A helical minibinder against an XRE family transcriptional regulator

The binder covered a patch of an XRE family transcriptional regulator formed by short helices and the loops beside them. Small hydrophobic side chains lay there among charged residues and exposed backbone. All structures and outcomes described here came from computational prediction rather than measurement, and real binding may differ.

Target sequence: MTTKKAPCSMNPRARTESAQVIRGFRPDRLRELRKEAGLNQGEFARVLDVARSVPWYWEQGRSPEVERLPAIAEALGVPIDEIVYVDPAERLPSDLRVRKGLNRVQLARLCGLSTTALSSFERAESKACNVEHAQRIAPVLGVSFEELREAWQRARTRPPGAPA

Starting binder sequence: MEEEEEEEEIRRAVLKLVRRRRRLLRFLIKRGFSEEEIYRIIKRFFERHGVKDEEAVRRYFRKFMKELEAYEREEQ

In silico complex, binder last:
């Protein structure tokens, strides 16, 4: 069933803006790897089928879209971890997802969850980690249930205002 | 003796570059880069990995392009 959206005023742009930041994105490393591949910025944009200015913005610190990370890493011949890195002891559930280059819609689909349920899980909104959801999510992310539960707990106890 | 060591070093560099470049070259072909544009990208790649002998770069570029064309035909 499709829902009709109001055309403008209730759009949560502020949340979209904060969701554009990828924790652990390494713009200096991206620049180094692009140069090592022999590409100037215009050629890199052309390879990735993005506007010519886009790699410049990435190299200034603007995060790429999460789902573009696999193509970027593939073009550069490196794993995603070379361009996005969060200390394993600090990883949140969203960091585990980003390491796979999956946006929330993609991961939710793979897990058989609604996007809302996945977002709620990542923000740790319940009082306890939802075991059923964690059991669906962990194998898709290639992590153990315990690793995902620990990441969930870190999200649960994050400082007020800290992003999930 | 020196030629054998140099040839082996070049061979190792080429194998490393082929592993890292195959996916990039697929993108380059898909995006319609000319052969000259691809050569310049590959030359810069070799230079950054310590291979500056232009004759060697051209030789491996031609060999690599033939192999890539054969590979792309097989995938069709």
């Amino acid at each position: 069933m499709t829902t009709k959206k109001a055309p403008c005023s209730m759009n949560p742009r502020a949340r979209t803006e904060s969701a554009q930041v990828i924790r652990g994105f390494r713009p200096d490393r991206l620049r180094e790897l692009r140069k090592e591949a022999g590409l100037n910025q215009g050629e890199f944009a052309r390879v990735l089928d993005v506007a010519r200015s886009v790699p410049w913005y990435w190299e200034q610190g603007r995060s790429p879209e999460v789902e573009r990370l696999p193509a970027i890493a593939e073009a550069l011949g490196v794993p995603i971890d070379e361009i996005v890195y969060v200390d394993p002891a600090e990883r949140l559930p969203s960091d585990l997802r980003v390491r796979k280059g999956l946006n929330r819609v993609q991961l939710a689909r793979l897990c058989g969850l609604s996007t809302t349920a996945l977002s709620s899980f990542e923000r740790a909104e319940s009082k306890a980690c939802n075991v059923e959801h964690a059991q669906r999510i962990a194998p898709v992310l290639g992590v153990s249930f315990e690793e995902l539960r620990e990441a969930w707990q870190r999200a649960r106890t994050r400082p007020p205002g800290a992003p999930a | 003796m020196e030629e054998e060591e140099e040839e082996e070093e070049i061979r190792r560099a080429v194998l490393k570059l082929v592993r890292r470049r195959r996916r990039l070259l697929r993108f380059l072909i898909k995006r319609g880069f000319s052969e000259e544009e691809i050569y310049r990208i590959i030359k810069r790649f070799f230079e950054r990995h310590g291979v500056k002998d232009e004759e060697a770069v051209r030789r491996y570029f031609r060999k690599f392009m033939k192999e890539l064309e054969a590979y792309e035909r097989e995938e069709q």

The patch comprised target K35 to N40, E43, R46 to D49 and E74 to G77. The binder met it with its first two helices and the loop between them. Below, target residues are labelled as such and all others belong to the binder. Each round was compared with the parent sequence, the best design up to that point.

Round 1. The changes were R12→E/F27→I/I41→V/E75→A. F27 in the first helix had rested on target V47, E74 and A75, and I41 in the second on target G38, L39 and E43. R12 and E75 had no steady contact. Owing to these changes, the complex was predicted to strengthen, and this became the parent sequence. I27 kept only target V47, V41 kept target G38 and L39, and G32 lost its backbone hydrogen bond to target R46. Smaller side chains may have seated the helices more comfortably, though the contacts did not explain the gain.

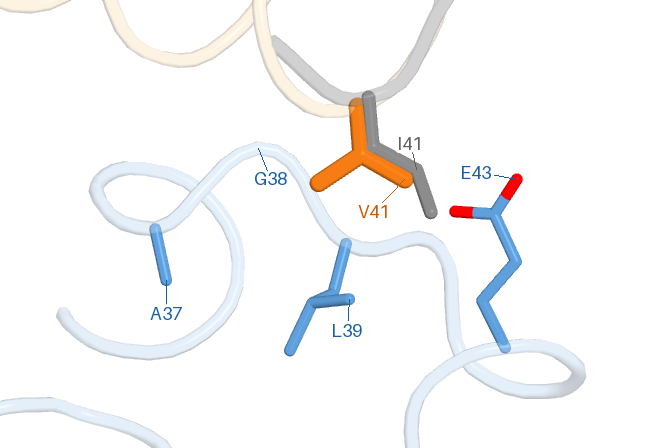
I41→V near target A37, G38, L39 and E43, with the old side chain gray, the new one orange and target residues blue. Only one of the repeated predictions is pictured each time, with dashes for its possible hydrogen bonds; the discussion ignores those that don't recur across predictions.

Round 2. F33→W/F45→H changed a loop residue lying against target E43, R46 and V47 and a second-helix residue touching target A37. Predicted binding was on par with that of the parent sequence, which was kept. W33 held the same partners, suggesting room for a larger ring, while H45 made no steady contact. R21 gained a hydrogen bond to the backbone of target E36, but I27 and R31 lost packing.

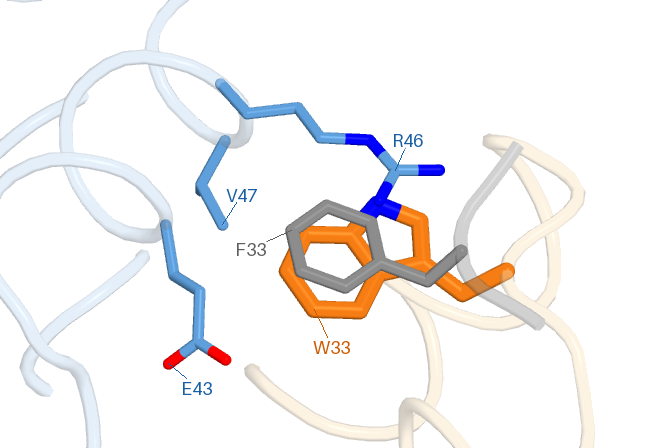
F33→W beside target E43, R46 and V47.

Round 3. R31→L/F33→I altered the end of the first helix and the adjoining loop. R31 had hydrogen-bonded to the backbone of target R46 and V47, both of which F33 also touched. The computed binding call was a large loss, and the binder could not be placed reliably. A leucine side chain cannot donate hydrogen bonds and isoleucine lacks a broad ring, so either change may have loosened this corner.

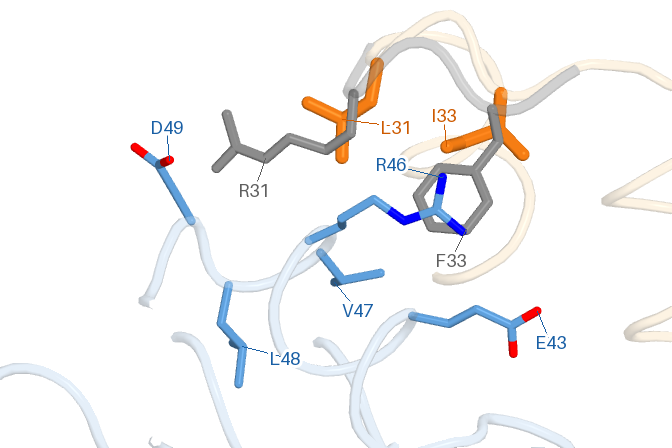
R31→L/F33→I near target E43, R46, V47 and D49.

Round 4. In L24→A/I27→V/G32→T/R48→M, the first two positions had covered target V47, G32 had grazed target R46, and R48 had lain along target K35 and E36. With these changes the modelled complex weakened sharply, leaving its arrangement uncertain. Shrinking both side chains over target V47 probably removed hydrophobic cover, and threonine may have strained a turn suited to glycine.

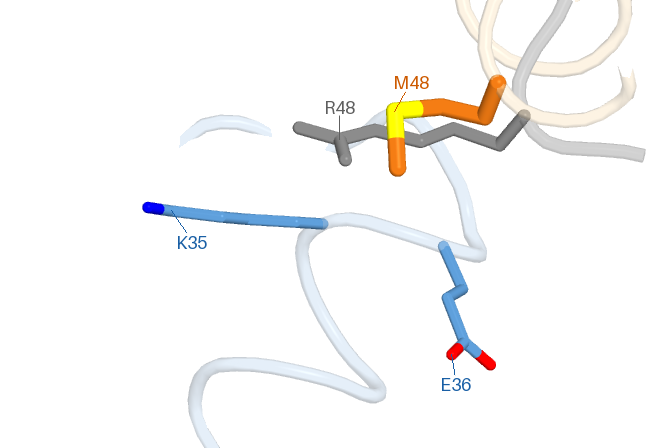
R48→M beside target K35 and E36.

Round 5. L24→E/I27→E/G32→R/E37→Y changed the same pair over target V47, the loop glycine, and the second-helix glutamate that formed a salt bridge with target R46. Expected binding was far worse than that of the parent sequence, with no dependable binding geometry. Burying carboxylates against a valine would be costly, and tyrosine could not replace the lost charge pair.

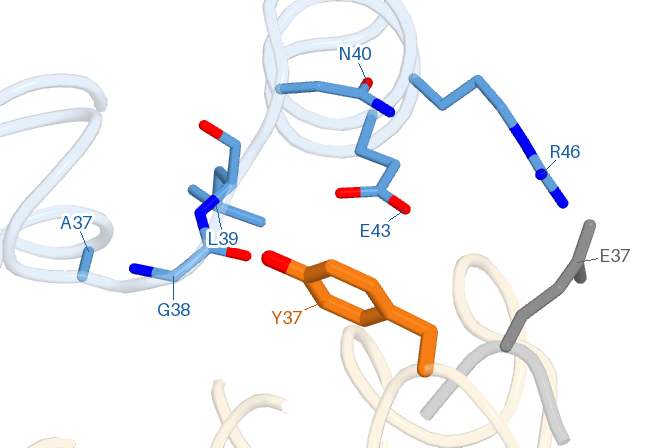
E37→Y near target N40, E43 and R46, with the variant laid onto the parent's pose.

Round 6. The set was R21→L/G32→Y/R44→I/R48→D. R21 had touched target A37 and bonded to the backbone of target L76, and G32 had skimmed target R46. R44 had bonded to the backbone of target G38 and paired with target E43, while R48 lay on target K35 and E36. The prediction was a heavy loss, without a settled placement. Removing these arginines likely cost both hydrogen bonds and attraction to the target's glutamates.

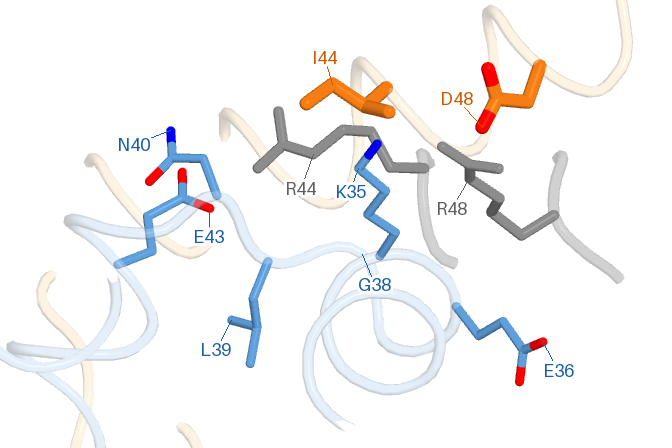
R44→I/R48→D near target K35, E36, G38 and E43, overlaid on the parent's pose.

Round 7. L24→M/I27→V/E37→S/V41→I involved the cover over target V47, the salt bridge to target R46 and the packing on target G38 and L39. The complex was predicted to weaken greatly, and no trustworthy arrangement emerged. The hydrophobic swaps were chemically mild, so losing the charge at position 37 was a plausible cause, although several small misfits could have added up.

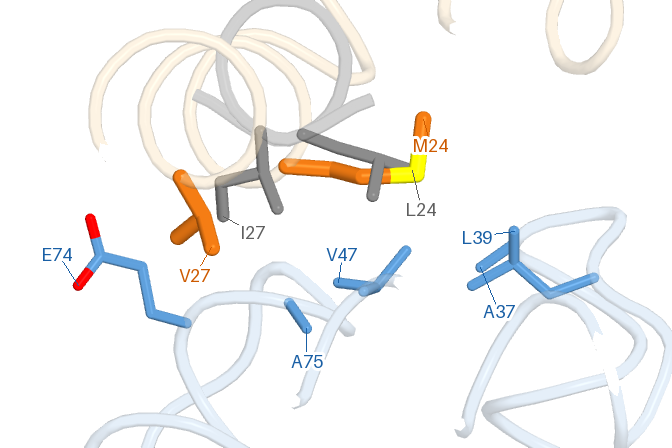
L24→M/I27→V near target L39, V47, E74 and A75.

Round 8. L24→Y/R31→W/V41→Y/R48→N replaced residues touching, in order, target V47, target R46, V47 and D49, target G38 and L39, and target K35 and E36. Modelled binding fell far below that of the parent sequence, and the binder's position was unresolved. The added rings may have crowded the interface, and tryptophan could hardly reproduce the backbone hydrogen bonds of R31.

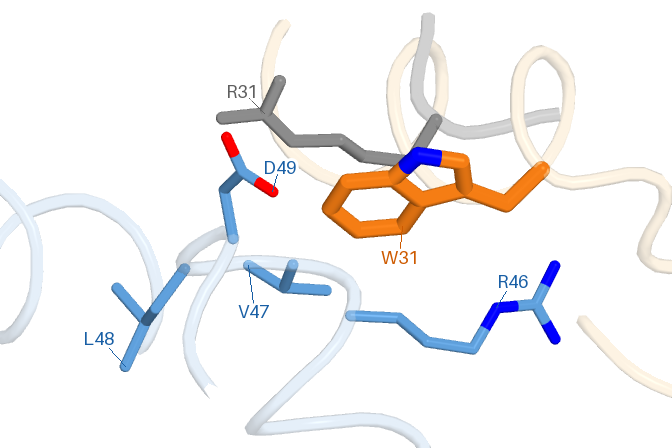
R31→W near target R46, V47 and D49, superimposed on the parent's pose.

Round 9. The changes were R23→I/F45→Y/H49→R/K52→T. R23 in the first helix had formed a salt bridge with target E74. In the second helix, F45 had touched target A37 and H49 had only brushed target E36, while K52 in the next loop had no steady partner. The computed call was a gain, and the variant became the parent sequence. I23 still packed on target E74 and Y45 on target A37, while R49 reached the backbone of target E36. That new hydrogen bond may have helped, and the salt bridge appeared dispensable in this combination.

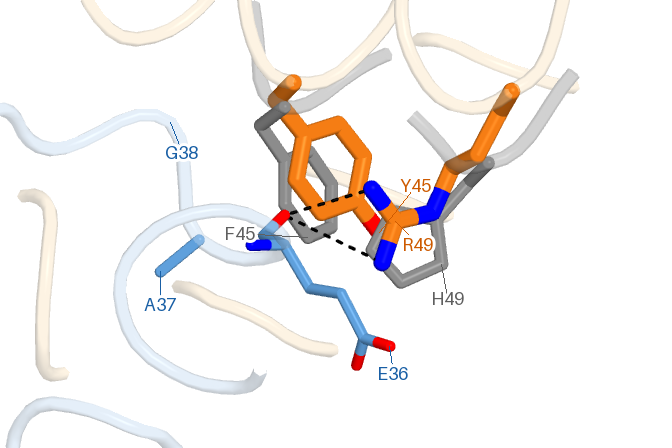
F45→Y/H49→R beside target E36, A37 and G38.

Round 10. R21→L/L24→R/R31→Y/R44→K changed the leucine on target V47 and the arginines bonded to the backbone at target A75 and L76, target R46 and V47, and target G38. Owing to this set, the predicted complex weakened severely and had no reliable geometry. A charge at position 24 probably suited the valine poorly. Lysine kept the charge of R44 but offers less scope for simultaneous hydrogen bonds.

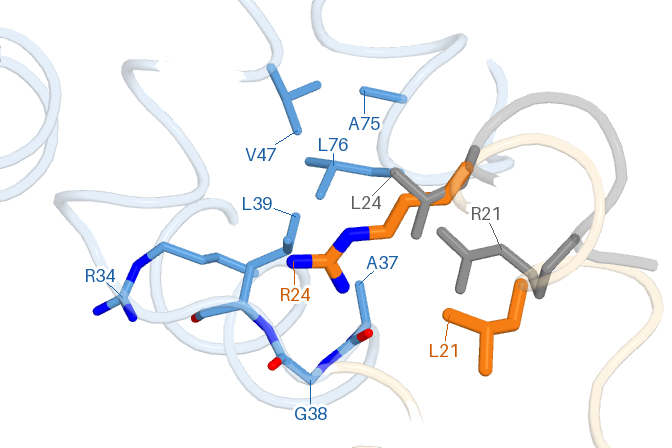
L24→R/R21→L near target L39, V47, A75 and L76, laid onto the parent's pose.

Round 11. L24→I/R48→Q changed residues resting on target V47 and K35, respectively. Predicted binding was worse than that of the parent sequence. Yet I24 added target A75, Q48 added target E36, and I27 reached target E74, so the contacts did not account for the decline. Isoleucine's lower helix preference or the lost positive charge near target E36 might have contributed.

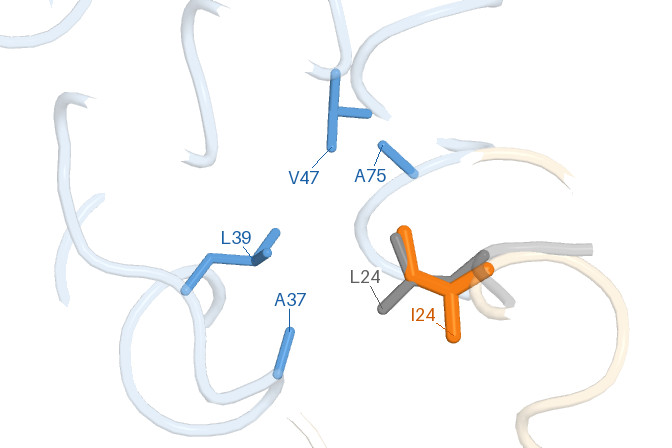
L24→I near target A37, L39, V47 and A75.

Round 12. In R31→S/E37→H/R48→D/R49→Y, the first two residues had held target R46 by its backbone and side chain. R48 had touched target K35, and R49 had bonded to the backbone of target E36. The modelled result was a large loss, with the docking left in doubt. Polar links at both ends of the patch were probably lost together, and aspartate may have repelled target E36.

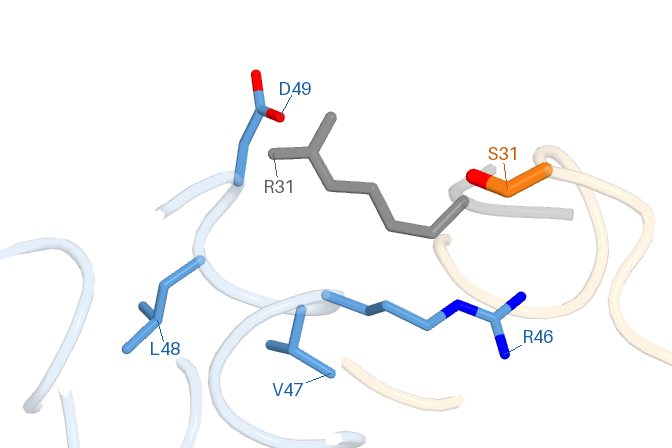
R31→S near target R46, V47 and D49, overlaid on the parent's pose.

Round 13. R31→A/F33→W/E37→D/R44→W changed the residues surrounding target R46, along with the arginine linking target G38 and E43. The complex was expected to weaken drastically, and no placement was convincing. W33 had been tolerated in round 2, which pointed toward the lost arginines or the shorter reach of aspartate.

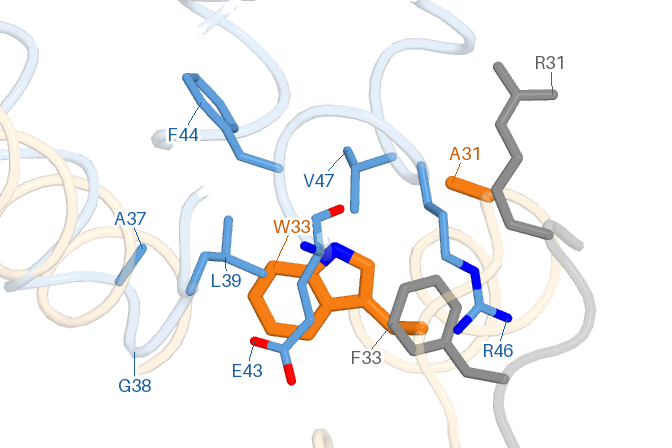
R31→A/F33→W near target E43, R46 and V47, superimposed on the parent's pose.

Round 14. The set was R21→L/L24→Y/G32→Y/R44→H. R21 had bonded to the backbone of target A75 and L76, L24 had covered target V47, G32 had grazed target R46, and R44 had engaged target G38 and E43. Computed binding was much poorer than that of the parent sequence, and the binder's orientation was unclear. Histidine, shorter and mostly neutral, likely replaced R44 poorly, and the tyrosines may have added strain.

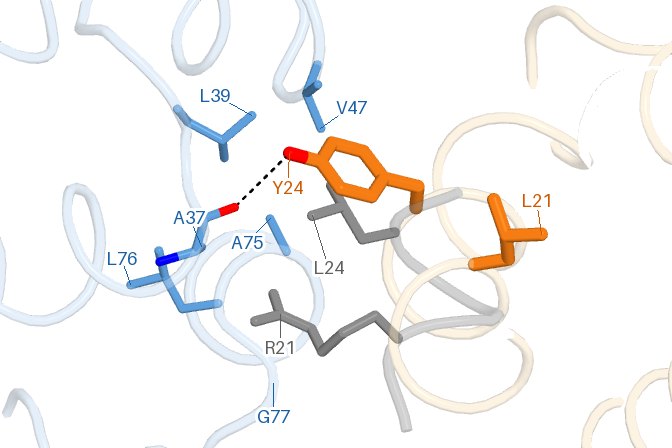
L24→Y/R21→L near target L39, V47, A75 and L76.

Round 15. I42→A/Y71→E changed residues in the second and third helices, neither in steady contact with the target. The predicted call was a gain, making this the parent sequence. The new residues also stayed clear of the target, while I27 picked up target A75. A small adjustment within the binder's fold may have been responsible, but the contacts gave little explanation.

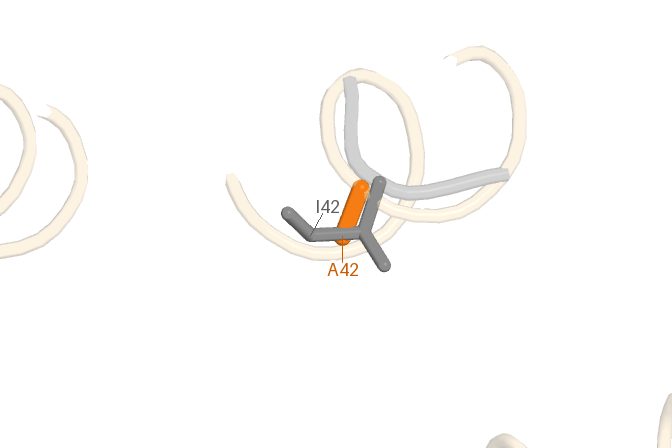
I42→A, with no target residue close enough to be drawn.

Round 16. I23→M/R31→Q/E37→L/R49→S changed the packing on target E74, the backbone bonds to target R46 and V47, the salt bridge to target R46 and the backbone bond to target E36. The modelled complex weakened greatly and could not be positioned with confidence. Glutamine and serine can donate hydrogen bonds but probably lacked arginine's reach, and leucine offered target R46 no countercharge.

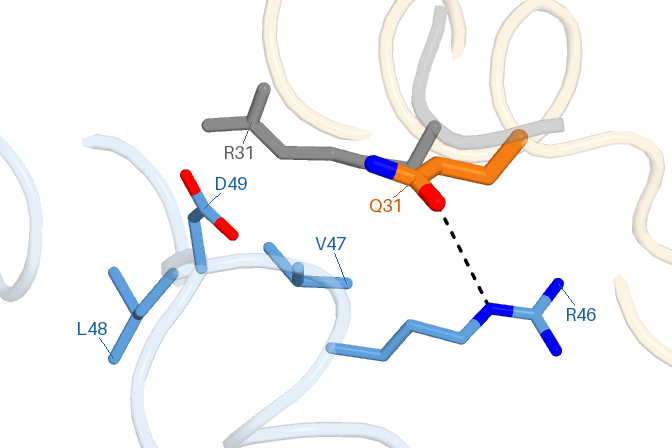
R31→Q near target R46, V47 and D49.

Round 17. R21→Y/R31→L/R44→L/R48→E replaced the arginines bonded to the backbone at target L76, target R46 and V47, and target G38, plus the one lying on target K35 and E36. Predicted binding was far worse than that of the parent sequence. The binder shifted, with Y21 packing on target A37 and L76 and L31 on target R46 and V47. L44 scarcely reached the target, E48 had no steady contact, and E37 lost its salt bridge. New contacts from R20, including a salt bridge to target E36, apparently could not compensate for the lost polar links.

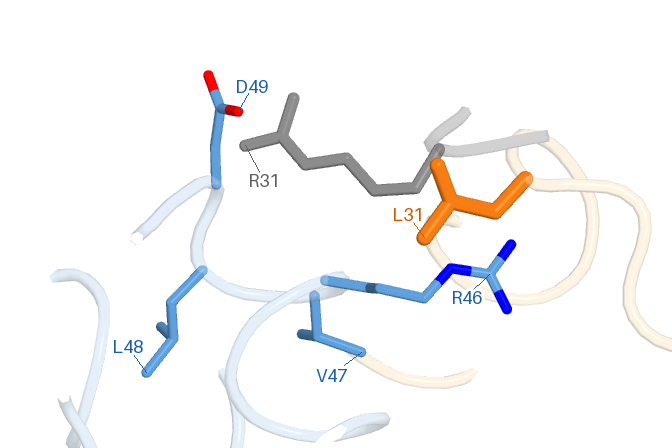
R31→L beside target R46, V47 and D49.

Round 18. In L24→F/E37→S/V41→I/R44→Q, L24 had covered target L39 and V47, and V41 target G38 and L39. E37 and R44 had paired with target R46 and E43. The computed call was a large loss. F24 extended to target A75 and made a backbone hydrogen bond to target E74, but S37 had no steady contact and I41 kept only target L39. Q44 merely rested on target G38, without the former hydrogen bond. Losing both salt bridges probably outweighed the added packing.

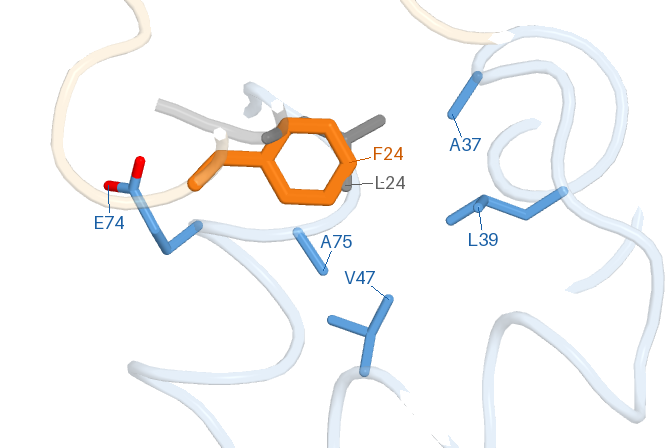
L24→F near target L39, V47, E74 and A75.

The best design came from round 15 and carried the changes of rounds 1, 9 and 15. It was predicted to bind far better than the starting binder, with a confidently modelled interface.

Final binder sequence: MEEEEEEEEIREAVLKLVRRRRILLRILIKRGFSEEEIYRVAKRYFERRGVTDEEAVRRYFRKFMKELEAEEREAQ

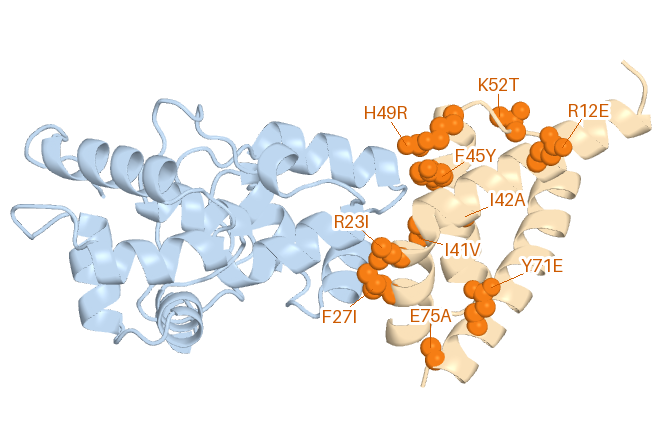
The final complex, with the target pale blue, the binder pale orange and side chains that differ from the start shown as orange spheres.

The predictions favored a compact hydrophobic center, with L24, I27 and V41 covering target G38, L39, V47 and A75. Around it, they favored aromatic rings at 33, against target E43, R46 and V47, and at 45, against target A37. Long hydrogen-bond donors suited the exposed backbone, with R21 reaching target L76, R31 target R46 and V47, R44 target G38 and R49 target E36. R44 and E37 supplied countercharges to target E43 and R46, and R48 lay along target K35 and E36. At position 23, isoleucine packing on target E74 was enough.

The predictions disfavored sets that replaced R21, R31, E37 or R44, displaced the loop glycine at 32, put charge or extra bulk at 24, or made 48 acidic. Because changes always came in groups, these preferences remained inferences about each position. Extra packing alone was a poor guide, and the favored designs kept the polar links around a closely fitted center.